# Side-chain replacements in a nanobody against FlgP

The target was the flagellar protein FlgP from Alteromonadales, possibly a single domain of it: MEPQDYPVLSAIGYAPIKAQRGATDSTKMLMAIKASKLDAYRELTEQVYGQKVDGSQTLSNFILSDERLSSSVQGVIRGARVIKSYPVGDDLYATELELDFKRVYDIYLSTARPKRVKDVHYY

The starting binder was a nanobody (VHH), numbered sequentially here rather than by an antibody scheme: EVQLVESGGGLVQTGDSLRLSCAASGSDISHGIVAWFRQAPGKQRELVARVFASGSEYYADFAKVRFTISRDTAKQTVYLQMSSLRPEDTAVYYCAVILDFGTYWGQGTQVTVSS

The site on FlgP was mostly helical. The binder's CDR1 and CDR2 loops met target Arg42, Glu46 and Tyr49, while CDR2 and the framework covered the target stretch from Ser60 to Ser65. CDR3 reached target Tyr41, Arg42, Tyr49, Leu64, Ser70, Gln74 and Arg78. All structures and binding effects described here were computed, not measured in a laboratory.

## I98A

With I98A in CDR3, predicted recognition of the target improved. Binder Ile98 had rested against target Tyr49 and Leu64, whereas alanine only grazed Leu64, and binder Phe101 gained contact with target Gln74. The smaller side chain may have let the loop settle more comfortably. This replacement was carried forward.

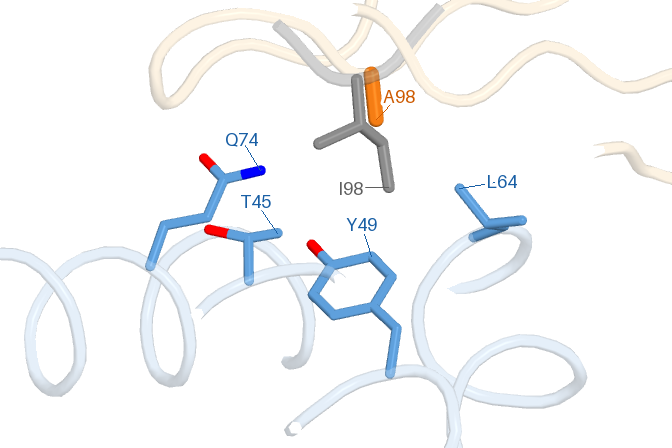
I98A, with the old side chain in gray, the new one in orange, and target Thr45, Tyr49, Leu64 and Gln74 in blue. Dashes in these pictures mark polar contacts in a single prediction; the text follows the consensus of the predictions, so the two can differ.

## R50K

For R50K in CDR2, predicted binding was far lower than for the best design so far. Binder Arg50 had hydrogen-bonded to target Ser60, and the lysine variant could not be placed reliably. Lysine preserved the charge, so arginine's flat, hydrogen-bonding guanidinium group probably mattered.

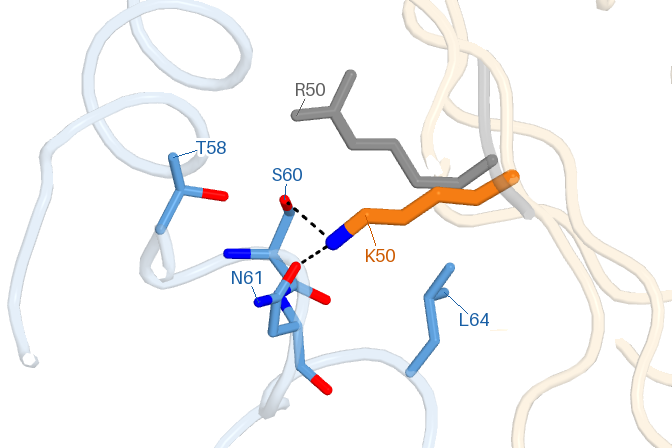
R50K beside target Thr58, Ser60, Asn61 and Leu64.

## A35G

Modelled binding, given A35G in CDR1, dropped. Binder Ala35 had brushed target Leu64, while glycine made no lasting contact. Removing the methyl group may have left a gap or loosened the backbone, and alanine was kept.

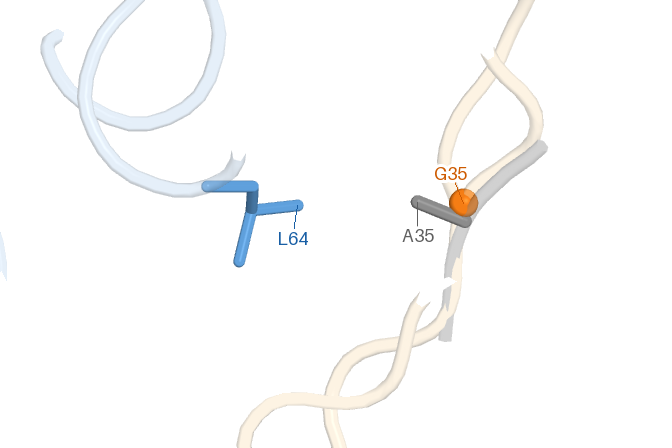
A35G beside target Leu64.

## L99D

Within CDR3, L99D greatly decreased predicted affinity. Binder Leu99 had only skimmed target Arg42, and aspartate formed no stable contact despite its complementary charge. Binder Phe101 also lost its packing against target Tyr41, Gln74 and Arg78, suggesting that the leucine helped shape the loop.

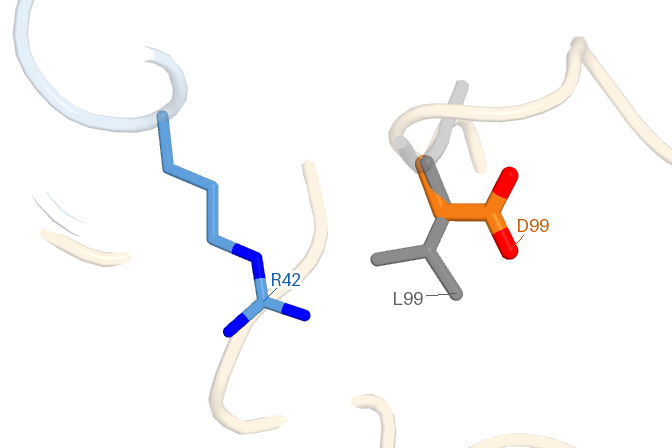
L99D beside target Arg42.

## R50L

According to the structural model, R50L sharply decreased binding. Leucine's side chain could not supply the hydrogen bond from binder Arg50 to target Ser60, and no dependable binding arrangement emerged. Like lysine, a hydrophobic side chain failed to stand in for arginine.

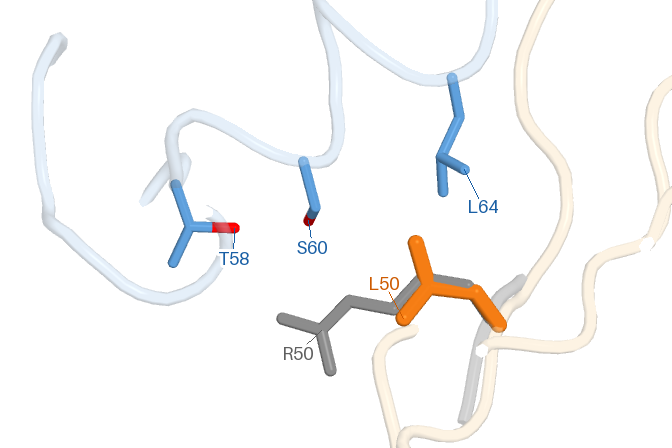
R50L laid onto the earlier design's pose, with target Thr58, Ser60 and Leu64.

## Y58T

When Y58T was made in CDR2, predicted recognition deteriorated severely. Binder Tyr58 had both lain against target Asn61 and hydrogen-bonded to it. With threonine, the binder's placement became uncertain, perhaps because the shorter side chain could not span the gap.

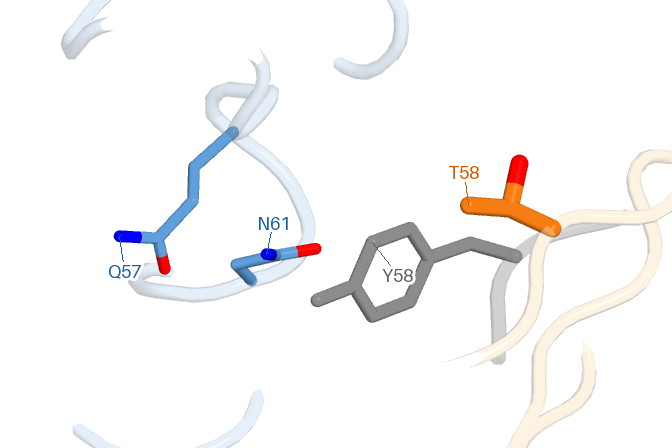
Y58T beside target Gln57 and Asn61.

## Y58N

For Y58N, computed binding was much lower, again without a trustworthy pose. Asparagine offered hydrogen-bonding groups but lacked the broad ring that had met target Asn61. Polarity alone seemed insufficient, and the binder kept Tyr58.

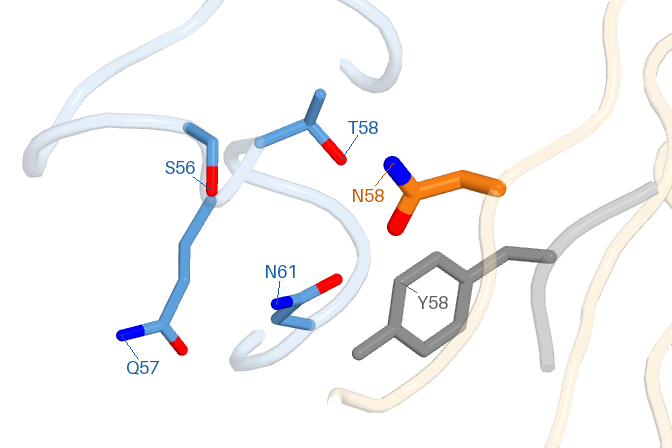
Y58N beside target Ser56, Gln57, Thr58 and Asn61.

## T103N

Predicted binding, given T103N in CDR3, rose. Both threonine and asparagine hydrogen-bonded to target Ser70, so the contacts did not explain the gain. T103N joined I98A in the best design so far.

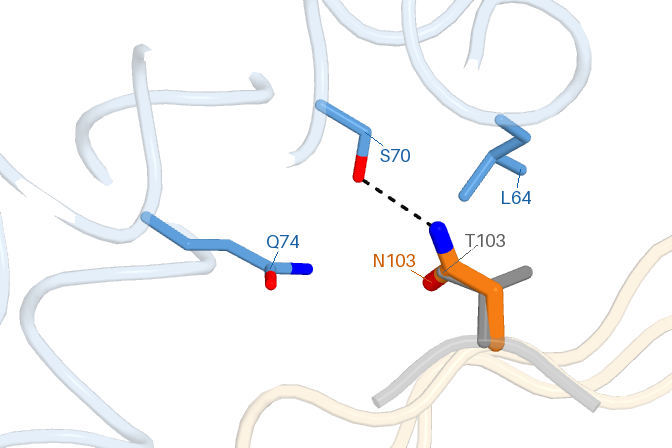
T103N beside target Leu64, Ser70 and Gln74.

## F101L

Within CDR3, F101L greatly reduced expected affinity. Binder Phe101 had nestled against target Tyr41, Gln74, Ile77 and Arg78. Leucine retained the others but lost Tyr41, suggesting that it took an aromatic ring's reach to cover the whole patch.

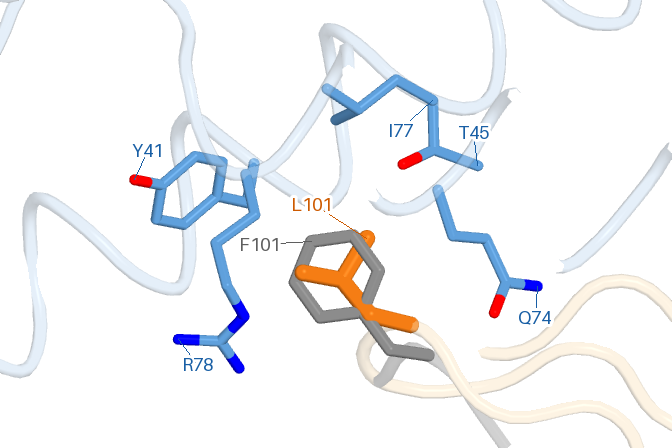
F101L among target Tyr41, Thr45, Gln74, Ile77 and Arg78.

## N103F

In the model, N103F strongly decreased binding. Binder Asn103 had hydrogen-bonded to target Ser70, whereas phenylalanine pressed against target Leu64, Glu67 and Ser70 without that bond. Wider contact apparently did not compensate for putting a bulky nonpolar ring beside polar groups.

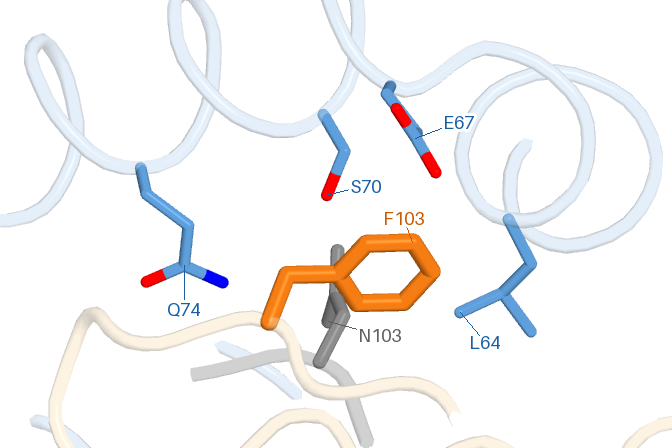
N103F beside target Leu64, Glu67, Ser70 and Gln74.

## A53Y

With A53Y in CDR2, predicted recognition deteriorated sharply. The backbone of binder Ala53 had hydrogen-bonded to target Glu46, and tyrosine exchanged this for a bond to target Asp39. Accommodating the large ring may have pulled the backbone out of position.

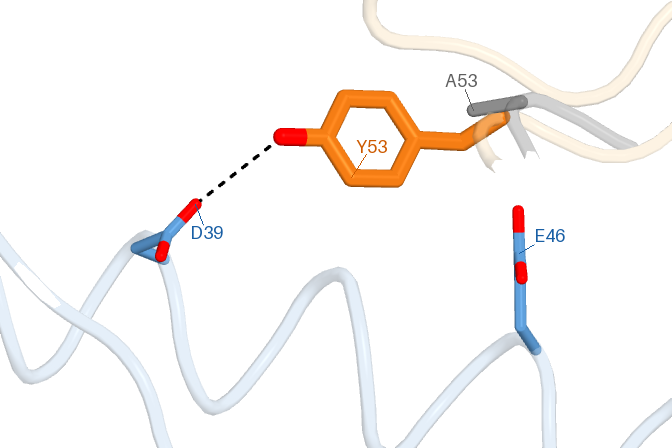
A53Y beside target Asp39 and Glu46.

## A53F

For A53F, modelled binding was far lower. The ring lay against target Arg42, Glu43 and Glu46, and binder Asn103 gained a hydrogen bond to target Gln74. However, target Glu46 lost its bonds to the binder backbone at positions 53 and 54, along with its contact with binder Ile33. Both aromatic variants pointed to a need for a small residue at position 53.

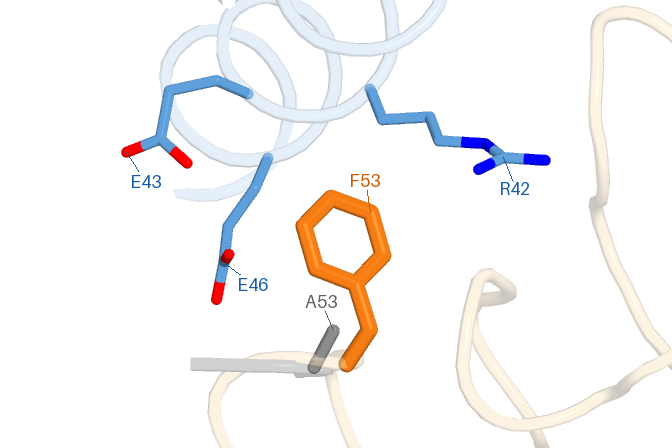
A53F beside target Arg42, Glu43 and Glu46.

## S54R

Computed binding, given S54R in CDR2, stayed about level. Arginine preserved serine's backbone hydrogen bond to target Glu46 and added packing and a salt bridge with target Glu43, while binder Phe52 lost contact with target Ser60. The gains and loss may have cancelled, and serine stayed.

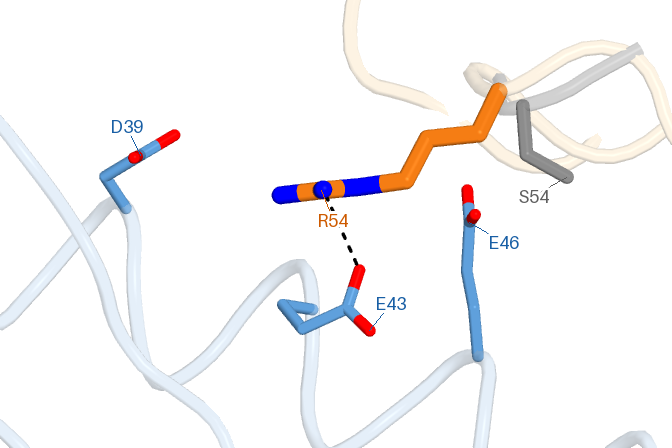
S54R beside target Asp39, Glu43 and Glu46.

## D100T

Within CDR3, D100T decreased predicted affinity by a wide margin. Binder Asp100 had touched target Leu38 and formed a salt bridge with target Arg42, whereas threonine leaned on target Tyr41. Binder Phe101 also lost contact with target Gln74 and Ile77. New contacts from binder Ala98 to target Leu64 and binder Asn103 to target Gln74 apparently could not offset these losses.

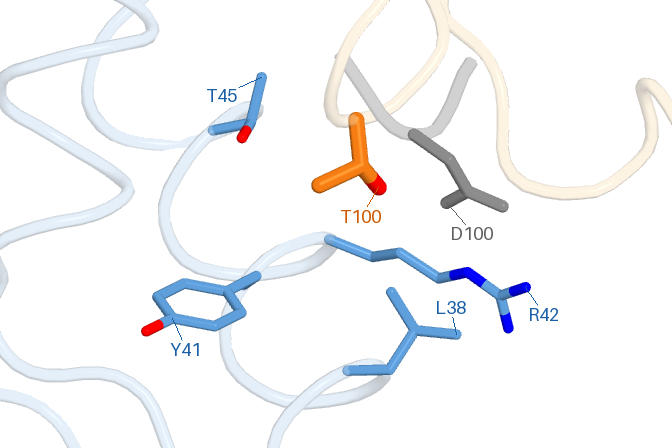
D100T beside target Leu38, Tyr41, Arg42 and Thr45.

## F52M

According to the structural model, F52M in CDR2 increased binding. Like phenylalanine, methionine covered target Glu46, Tyr49, Gly50 and Ser60, but its neighbours rearranged. Binder Arg50 gained hydrogen bonds to target Thr58 and Asn61, binder Ile33 shifted from target Glu46 to Ser60, and binder Tyr58 lost its hydrogen bond to target Asn61. A flexible side chain may have made room for this arrangement. F52M was carried forward with I98A and T103N.

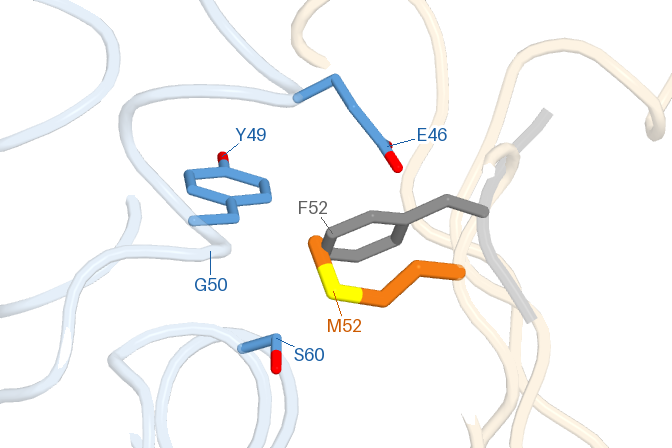
F52M beside target Glu46, Tyr49, Gly50 and Ser60.

## V34M

When V34M was made in CDR1, predicted recognition deteriorated greatly. Neither side chain held a contact with the target, yet binder Phe101 lost its packing against target Tyr41, Gln74 and Ile77. This position usually faces the nanobody core, so a longer residue may have disturbed CDR3 indirectly.

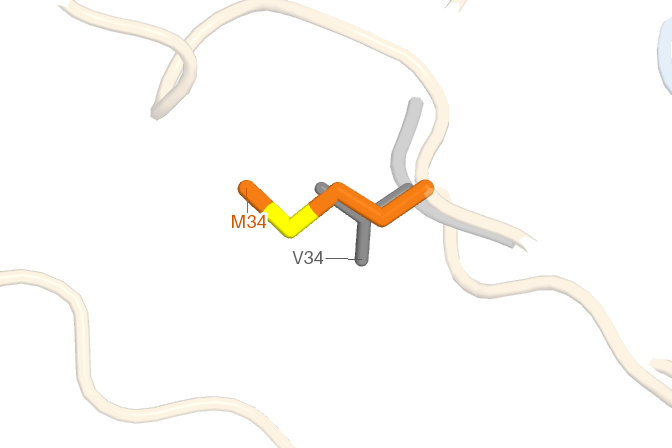
V34M, with no target residue close enough to be drawn.

## S54Y

For S54Y, predicted binding was roughly steady. Binder Ser54 had hydrogen-bonded to target Glu46 through both backbone and side chain. Tyrosine kept the backbone bond, rested against target Glu43 and Glu46, and hydrogen-bonded to Glu43. As with arginine, the preserved backbone bond may explain the tolerance. Serine was retained.

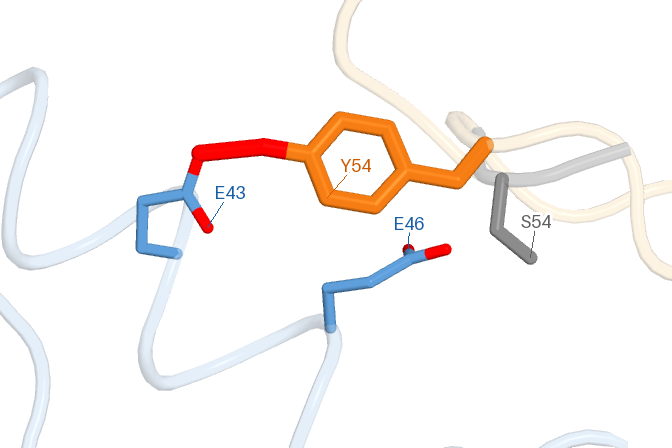
S54Y beside target Glu43 and Glu46.

## Y58W

Modelled binding, given Y58W, stayed about level. By now binder Tyr58 hydrogen-bonded to target Gln57 and lay against target Asn61. Tryptophan packed against both, while binder Asn103 lost a hydrogen bond to target Gln74. Set beside the threonine and asparagine variants, this suggested that an aromatic surface mattered more than the hydroxyl group. The replacement was not adopted.

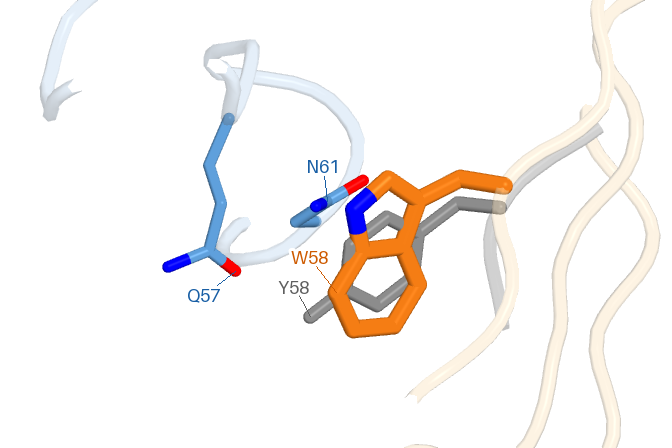
Y58W beside target Gln57 and Asn61.

## D100Q

Within the binder, D100Q sharply decreased predicted affinity. The salt bridge to target Arg42 disappeared, and glutamine made only glancing contact with target Gln74 and Arg78. Binder Phe101 also lost its packing against target Tyr41, Gln74 and Ile77. Both neutral replacements suggested that the charge pair helped hold CDR3 in place.

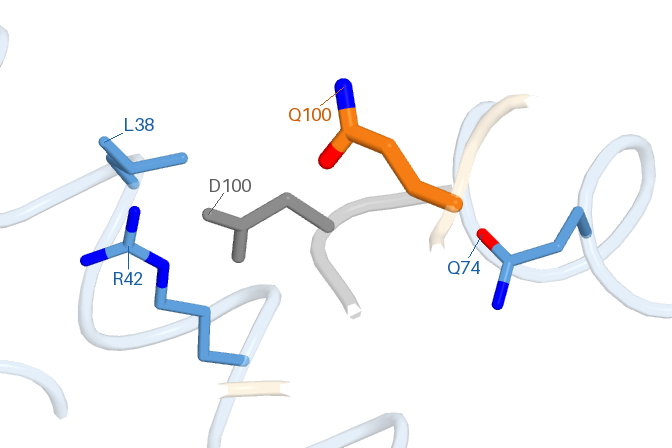
D100Q beside target Leu38, Arg42 and Gln74.

## The final design

The best design overall carried F52M, I98A and T103N, and its predicted binding was far better than that of the starting design, with a confidently modelled interface.

Its sequence was: EVQLVESGGGLVQTGDSLRLSCAASGSDISHGIVAWFRQAPGKQRELVARVMASGSEYYADFAKVRFTISRDTAKQTVYLQMSSLRPEDTAVYYCAVALDFGNYWGQGTQVTVSS

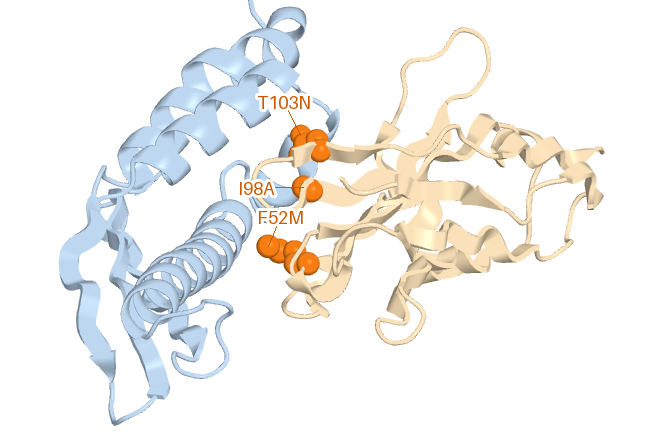
The whole final complex, with the target in pale blue, the binder in pale orange, and the side chains from F52M, I98A and T103N as orange spheres.

## What FlgP wanted from a binder

In CDR3, the predictions favored an acidic Asp100 facing target Arg42, an aromatic Phe101 spanning target Tyr41, Gln74, Ile77 and Arg78, and a polar Asn103 beside target Ser70 and Gln74. They preferred a small Ala98 at target Leu64, which binder Phe37, Ala96 and Trp105 also surrounded, although those positions were never varied.

In CDR2, they favored Arg50 for hydrogen bonds to target Thr58, Ser60 and Asn61, a flexible, hydrophobic Met52 over target Tyr49 and Gly50, and an aromatic residue at position 58 against target Asn61. A small Ala53 appeared to keep the binder backbone close to target Glu46, while binder position 54 tolerated larger side chains without clear benefit.

The predictions argued against rings at binder positions 53 and 103, small polar residues at 58, leucine at 101, a neutral residue at 100, and lysine or leucine at 50. They also favored keeping binder Val34, Ala35 and Leu99, where the replacements tried were costly even though the original side chains had little or no contact with FlgP.